# Side-chain choices in a minibinder against a GreA/GreB domain protein

The target was a transcription elongation factor GreA/GreB C-terminal domain-containing protein from Bacteria candidate phyla.

Target sequence: MKYKPNNKNGGNNMENKEIFMVEDDVNLIKKMTSDNGSVYGSNRKYFEQLIKEVSRATVIKKEQAPAGLVRINSKVEIIDEQSGEKTIFKLVLPQEASPDDDKVSVLAPIGTAVIGYRENDVIEWKVPLGIMRIRLNKVENP

Starting minibinder: QAEKIVNVSGMSPEAKALYRALVFGSPLDEENREEIKRYLRKRAADGLVELLESLEDMDADDVEDALVDELKRLVEEAQ

Modelled complex:
Amino acid sequence: MKYKPNNKNGGNNMENKEIFMVEDDVNLIKKMTSDNGSVYGSNRKYFEQLIKEVSRATVIKKEQAPAGLVRINSKVEIIDEQSGEKTIFKLVLPQEASPDDDKVSVLAPIGTAVIGYRENDVIEWKVPLGIMRIRLNKVENP
Amino acid sequence: QAEKIVNVSGMSPEAKALYRALVFGSPLDEENREEIKRYLRKRAADGLVELLESLEDMDADDVEDALVDELKRLVEEAQ
Repeated sequence: MKYKPNNKNGGNNMENKEIFMVEDDVNLIKKMTSDNGSVYGSNRKYFEQLIKEVSRATVIKKEQAPAGLVRINSKVEIIDEQSGEKTIFKLVLPQEASPDDDKVSVLAPIGTAVIGYRENDVIEWKVPLGIMRIRLNKVENP
Repeated sequence: QAEKIVNVSGMSPEAKALYRALVFGSPLDEENREEIKRYLRKRAADGLVELLESLEDMDADDVEDALVDELKRLVEEAQ
């Protein structure tokens, strides 16, 4: 019998779907974590969650990226499946994040939840108050 | 026990603003907190700005816990 990995990760993706990342994004995320970009405390857990997603991703070249793959700098429309509300944002590196400009950091809970998934995927992610269930309704790649 | 799926459509504007700040605007390092305060001021959530200011010397995990507690309070208030 094969050892089952411990998949309790507190607030990470509740579905263990296969994800894909372009090589450039993997390199950017690894550089970001090595550049001492985290502050003591809660930033550490967000970095760890993001690295966990990156580590399980199938790495592909940009030329092999399917249409609708969420990448850094993708414009993403999500639908909250419980409320039907749509949110549109650009997924960016942390230093480019701007709530007023709808630019969401890859380190934010929603950013980590969506990177590497594809248009039409449904994602469940642990958030304050419970679980956020969203559909990737539209993805525009950079 | 299974956690509940969050339904944002029943939240007050202040609760929704805080929820979105936590979900879309984290992590709450010092620079990001200033961005979040500006965001909240534009949404007339001055009570949340005051809360964030009262927490400025706290550890980031404690700030997040306090904001989650306030979110729970705001959601219960609307019931």

Every structure described here, and every gain, loss or lack of change in binding, was computed rather than measured.

## 1. S26E + A60L

Binder S26, in a loop, lay against target Y46, and A60, on helix 4, grazed target S42. The predicted effect was strongly negative, and the variant could not be placed reliably on the target. Larger side chains may have crowded either site.

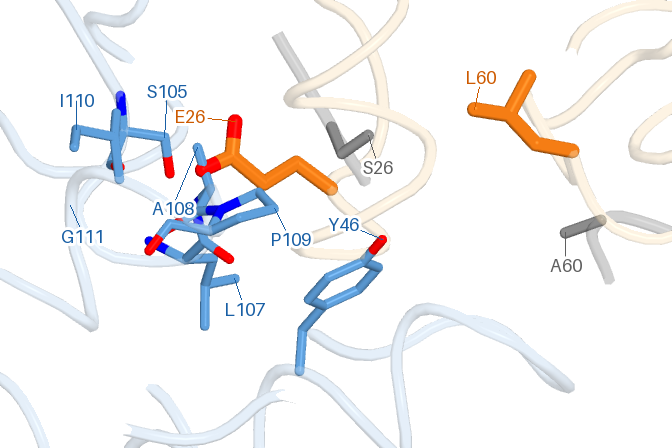
S26E + A60L laid onto the earlier pose near target Y46 and L107–G111, with old side chains gray, new ones orange and target residues blue. Each close-up shows one of several predicted models, with close polar atoms joined by dashes; the discussion ignores those that don't recur across predictions.

## 2. N7L + D61K

The binder's N7 rested on target Q82, while D61 hydrogen-bonded to the backbone of target S42. This variant was predicted to bind more weakly. L7 still reached target Q82, but K61 found no stable partner, and contacts with target R133, V127 and Y46 disappeared. The lost hydrogen bond was a plausible cause.

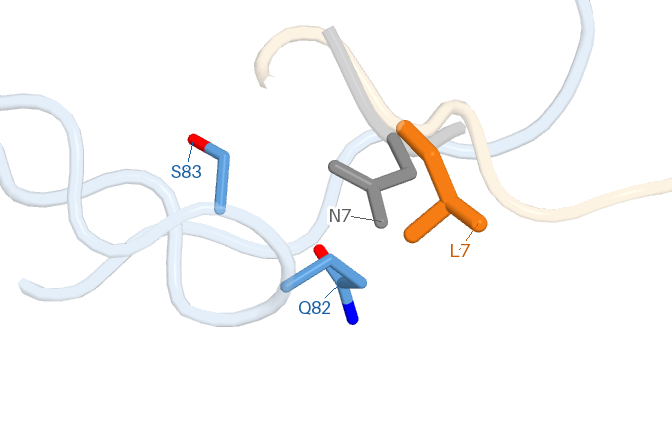
N7L beside target Q82 and S83.

## 3. E3N

Near the binder's N-terminus, E3 formed a salt bridge with target K126 and leaned on target I131. Predicted binding was essentially unchanged. N3 only brushed target I131 and made no bridge, suggesting that the ion pair contributed little.

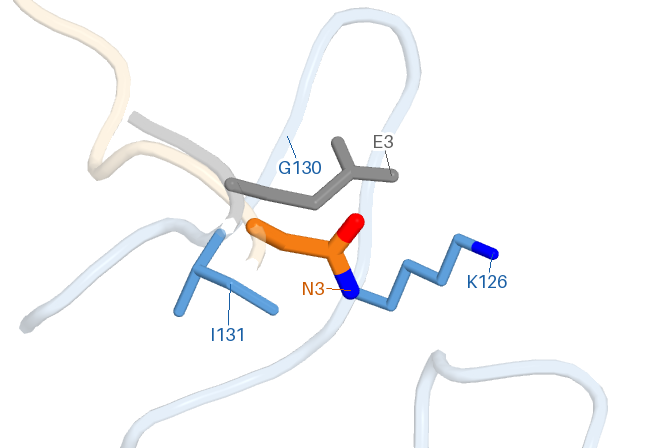
E3N with target K126, G130 and I131.

## 4. D59L + A60V

Binder D59 had no lasting target contact, and A60 sat just within reach of target S42. The predicted effect was neutral. L59 stayed uninvolved and V60 remained peripheral, so the added hydrophobic surface apparently found nothing to cover.

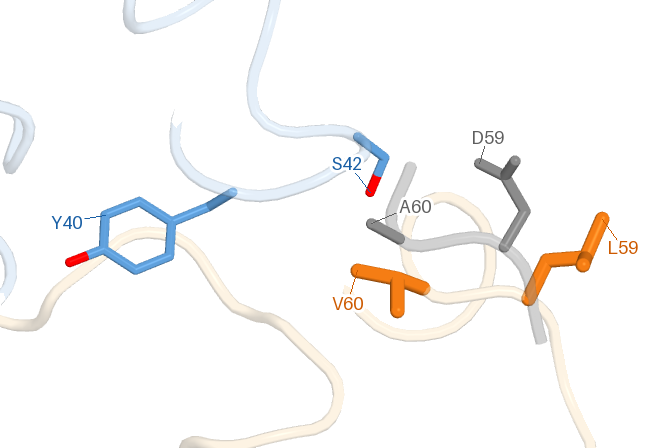
D59L + A60V near target Y40 and S42.

## 5. V6Y + N7V + V23A + A60E

Binder V6 lay along target L129 and G130 and paired its backbone with I131, while N7 touched target Q82. On helix 1, V23 nestled against target V127 and M132, with a backbone hydrogen bond to I110. A60 bordered target S42.

The mutations were predicted to impair binding severely, leaving no dependable model of the complex. Disturbing both valines may have undermined the hydrophobic contact, though no single mutation could be blamed.

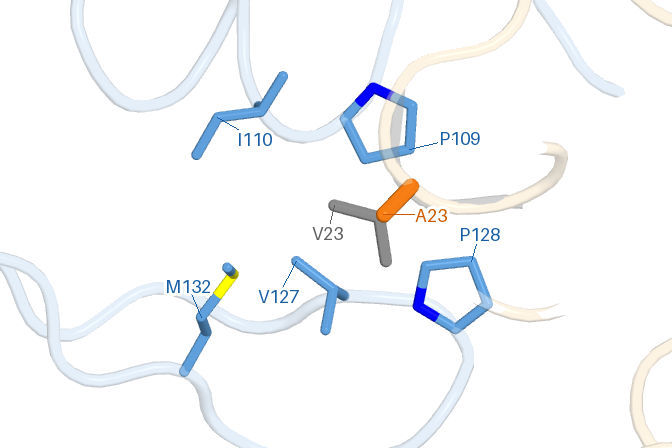
V23A among target I110, V127 and M132.

## 6. F24L + E64R

Binder F24, on helix 1, filled a largely hydrophobic pocket of target I78, T87, F89, V104 and I110. On helix 4, E64 made a salt bridge to target K45 and a hydrogen bond to Y46.

Binding was predicted to be much weaker. L24 reached only target V104 and I110, and R64 lay against target Y46 without either polar interaction. An underfilled pocket and a reversed charge probably both cost something.

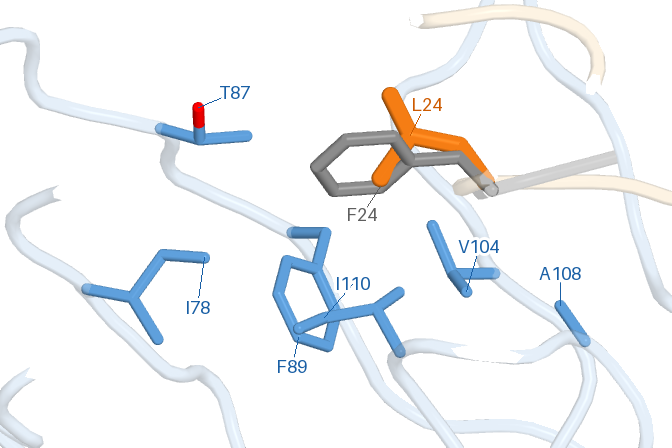
F24L amid target I78, T87, F89, V104 and I110.

## 7. K16Y + S26W + P27Y + L71M

Binder K16 formed a salt bridge with target E85. S26 touched target Y46, P27 lay among target N43, Y46 and L107, and L71 covered target L129.

The predicted effect was negative. Y16 hydrogen-bonded to target E85 and M71 kept its partner, but W26 met target P99 and Y27 scarcely reached Y46. Helix 1 lost its packing on target V127 and P128, perhaps displaced by the bulkier loop.

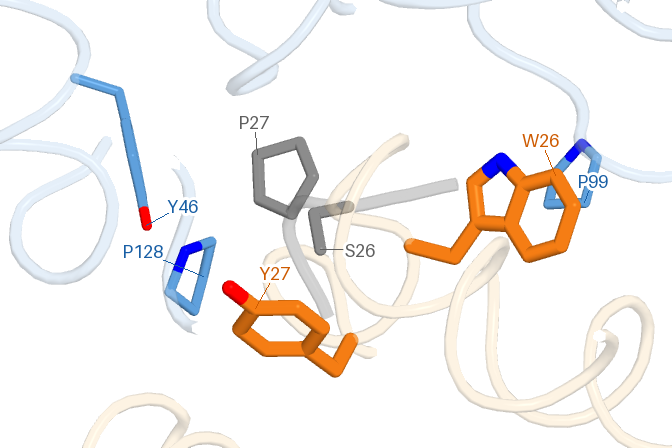
S26W + P27Y near target Y46, P99 and P128, with the old binder laid onto the new pose.

## 8. L28A + K42T

Binder L28 skimmed target S42, and K42, on helix 2, formed a salt bridge with target D100. The variant was predicted to bind about as tightly as before. A28 stayed marginal and T42 lost contact, but binder R38 took over the bridge, which may have compensated.

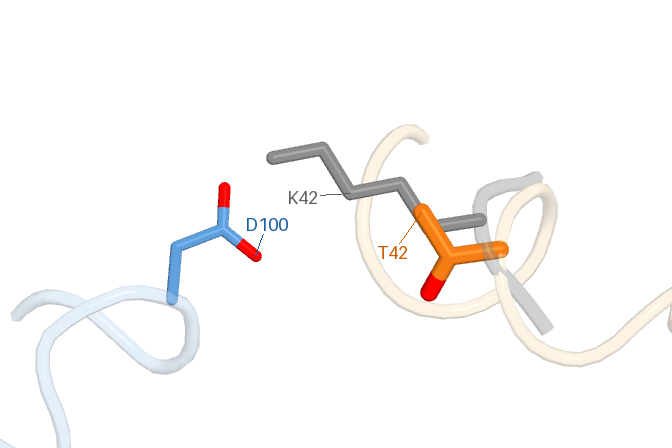
K42T near target D100.

## 9. S26G

Binder S26, just beyond helix 1, rested against target Y46. Removing its side chain was predicted to improve binding, and this became the best design so far.

G26 lightly touched target S105 and A108 instead. Glycine takes little room and permits unusual backbone angles, so the loop may have settled more comfortably. That would also fit the poorer results of variants carrying glutamate or tryptophan here.

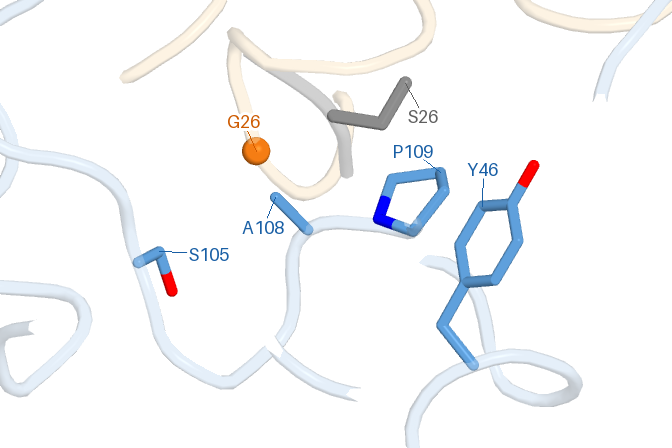
S26G with target Y46, S105, A108 and P109.

## 10. V6F + V8Y + F24N + D29S

Binder V6 lay along target L129–I131, V8 grazed target D80, S83 and E85, F24 occupied the hydrophobic pocket, and D29 had no steady partner. Predicted binding fell sharply, and no convincing arrangement of the complex emerged. A small polar asparagine was a likely misfit for the pocket, though the aromatic replacements could also have interfered.

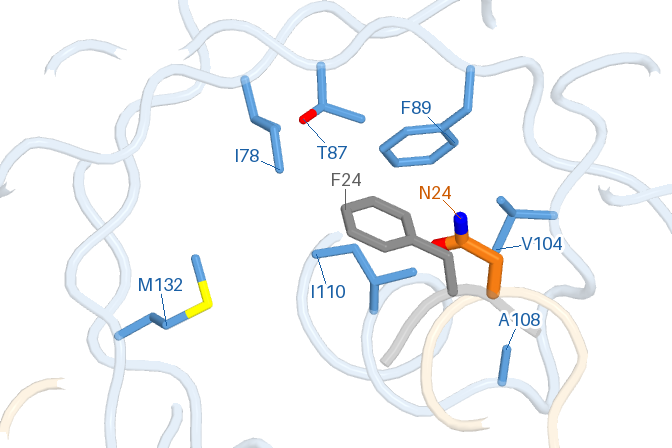
F24N amid target I78, F89, V104 and I110.

## 11. E3D + V8K + L22F + K42E

Binder E3 paired with target K126, V8 sat near target D80 and E85, L22 covered target P128, and K42 paired with target D100. Together the mutations were predicted to impair binding.

D3 and F22 kept the old contacts. K8 gained salt bridges to target D80 and E85, but binder K16 lost its own to E85, and R20 its hydrogen bond to target T87. E42 put negative charge beside target D100. Repulsion and the displaced interactions may have outweighed the new bridges.

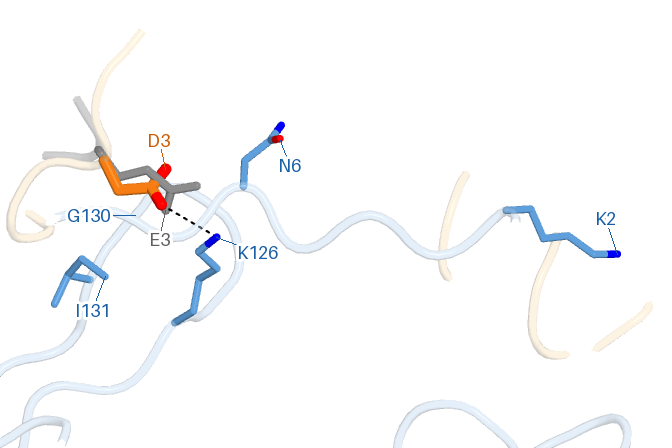
E3D near target K126, G130 and I131.

## 12. E3S + N7R + V23I + D29K

Binder E3 contacted target K126 and I131, N7 touched target Q82, V23 sat against target V127 and M132, and D29 was unengaged. Weaker binding was predicted.

S3 lost the salt bridge, while R7 and K29 made only glancing contacts. I23 kept the backbone bond to target I110 but no longer met M132, and binder L22 left target P128. Isoleucine may have been slightly too large, although it was not tested alone.

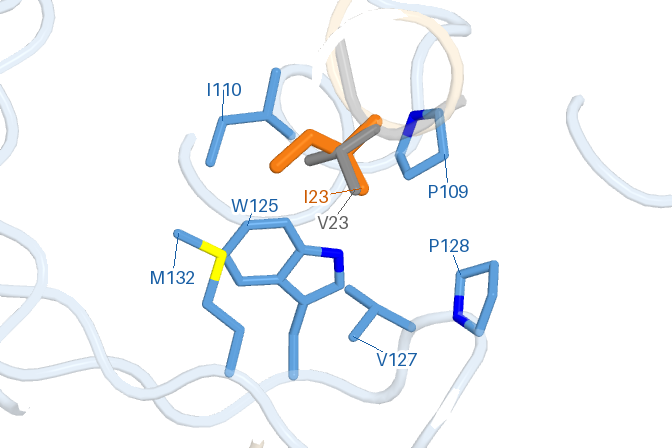
V23I among target I110, V127, P128 and M132.

## 13. N7D

The binder's N7 lay against target Q82. Adding a charge made no appreciable difference to predicted binding. D7 kept the contact, presumably because aspartate and asparagine are so alike in shape.

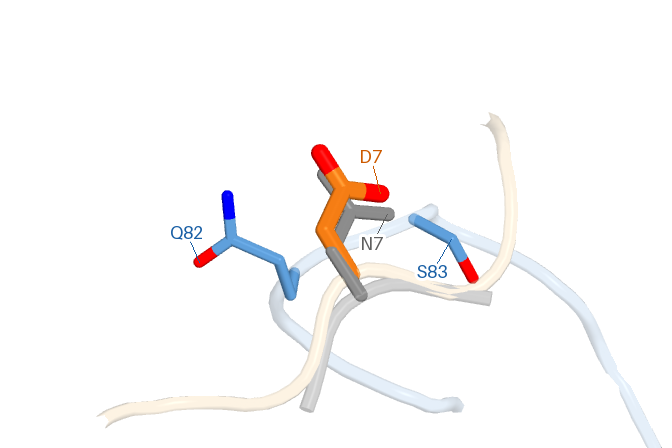
N7D next to target Q82 and S83.

## 14. E3V

Binder E3 bridged to target K126 and touched I131. With valine, the predicted effect was neutral. V3 rested on target G130 and I131, and the salt bridge again appeared dispensable.

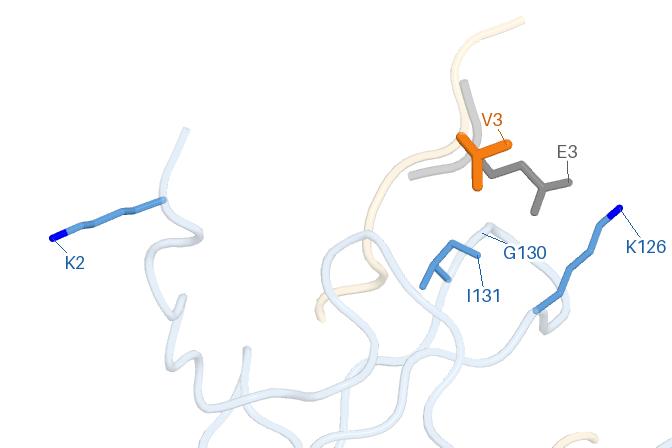
E3V beside target K126, G130 and I131.

## 15. E35V + A60Y

In the best design so far, binder E35 on helix 2 touched target P99, and A60 sat against target S42. This pair was predicted to bind far more weakly.

The binder shifted, V35 lost contact and Y60 only grazed target S42. Binder R33 gained a bridge to target D100, but P27, Y39 and K42 lost packing on target L107, P99 and D100, respectively. Position 60 may have had room for valine but little more.

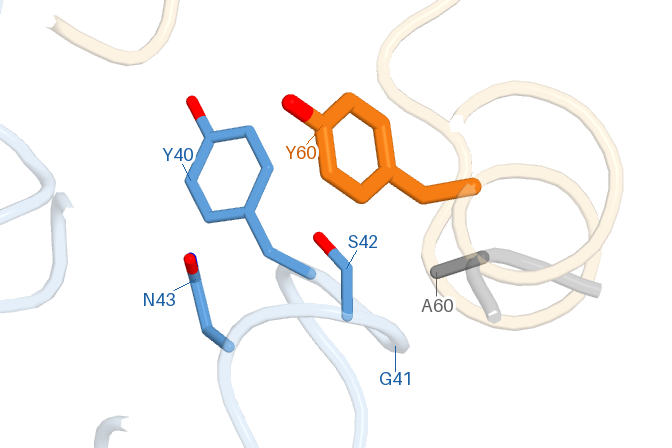
A60Y by target Y40, G41, S42 and N43.

## 16. N32L + D61R + L71W + K72E

Binder N32 skirted target P94 and A97, and D61 now hydrogen-bonded to target N43. L71 lay on target L129, with K72 just touching it. The predicted effect was large and negative, with no trustworthy binding mode. As in variant 2, a long positive side chain at 61 may have sacrificed a useful hydrogen bond, and tryptophan may have added crowding.

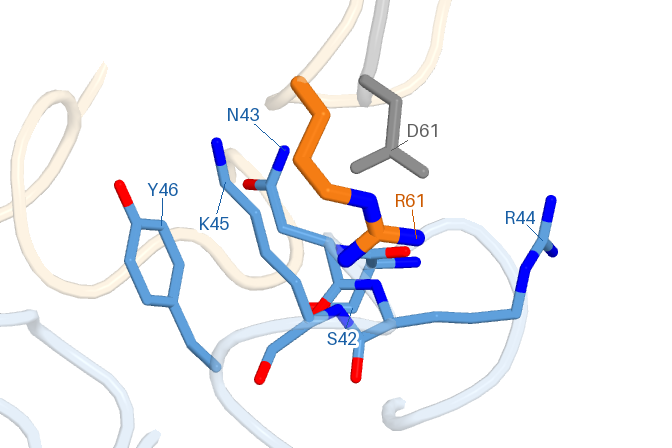
D61R laid onto the earlier pose near target S42–Y46.

## 17. I5N + L22V + F24D + P27V

Binder I5, L22 and P27 rested on target Q82, P128 and L107, respectively, and F24 filled the pocket. The mutations were predicted to impair binding greatly, and the binder's position became uncertain. Burying aspartate among hydrophobic residues is costly, making F24D the likeliest culprit, though the other changes could have contributed.

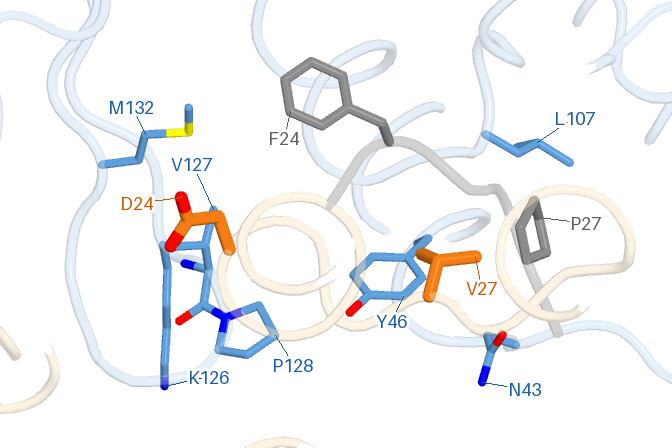
F24D + P27V laid onto the earlier pose, with target Y46, L107, V127 and M132.

## 18. Q1N + K4E

Binder Q1 had no regular partner, and K4 bonded to target I131 through its backbone. The variant was predicted to bind more tightly and became the best design so far. N1 remained free and E4 kept the backbone bond, so the contacts did not explain the gain.

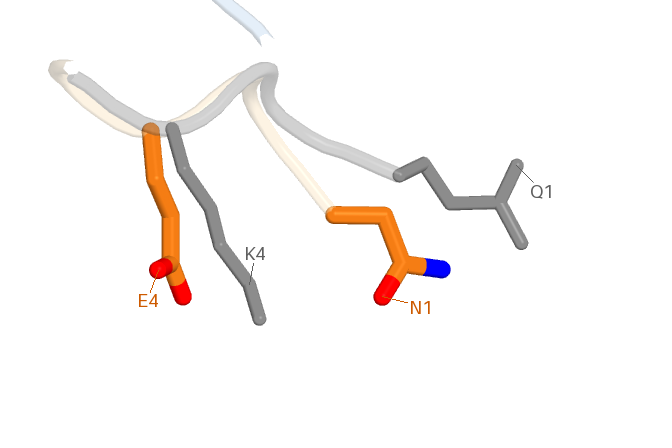
Q1N + K4E, with no target residue close enough to draw.

## 19. A2D + E30K + E35K + Y39H

Binder A2 and E30 made no consistent target contact, whereas E35 and Y39, on helix 2, both lay against target P99. The predicted effect was positive, and all four mutations were kept.

K35 hydrogen-bonded to the backbone of target Q95 and A97. H39 retained target P99 and added packing and a hydrogen bond with D100, while D2 and K30 stayed clear. Hydrogen-bond donors and positive charge plausibly suited this acidic stretch, although no mutation was isolated.

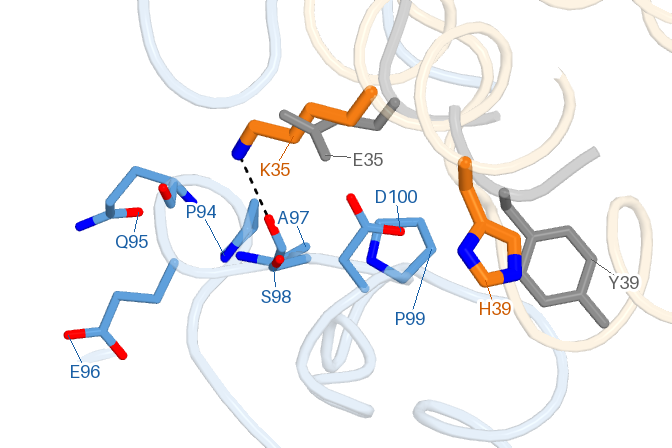
E35K + Y39H alongside target Q95, A97, P99 and D100.

## The resulting design

Variant 19 was the best overall, carrying Q1N + A2D + K4E + S26G + E30K + E35K + Y39H. It was predicted to bind far more tightly than the starting design, with a confidently modelled interface.

Final sequence: NDEEIVNVSGMSPEAKALYRALVFGGPLDKENREKIKRHLRKRAADGLVELLESLEDMDADDVEDALVDELKRLVEEAQ

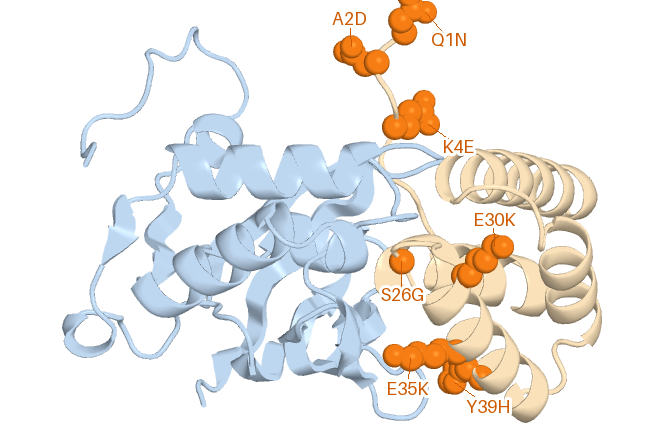
The whole final complex, with the target pale blue, the binder pale orange and side chains that differ from the start as orange spheres.

## What the target wants from a binder

The predictions favored a hydrophobic center: binder F24 in the pocket of target I78, F89, V104 and I110, and V23 against target V127 and M132. Binder Y19, L22, V68 and L71 covered target V127–L129, while positions 4 and 6 paired their backbones with target I131. Every variant replacing F24 or V23 fared worse, though always with other mutations present.

Around this center, the predictions favored glycine at binder position 26 and a small residue at 60. They also favored donors and positive charge on helix 2 (K35, H39 and K42) facing target Q95–D100, and acidic D61 and E64 facing target N43, K45 and Y46. Binder position 3 tolerated asparagine or valine, and position 7 tolerated aspartate.

The changes to avoid, judging mostly from combined mutations, were smaller or polar residues at binder position 24, bulk at 26 or 60, aromatics at 6, and charge reversals at 42, 61 or 64.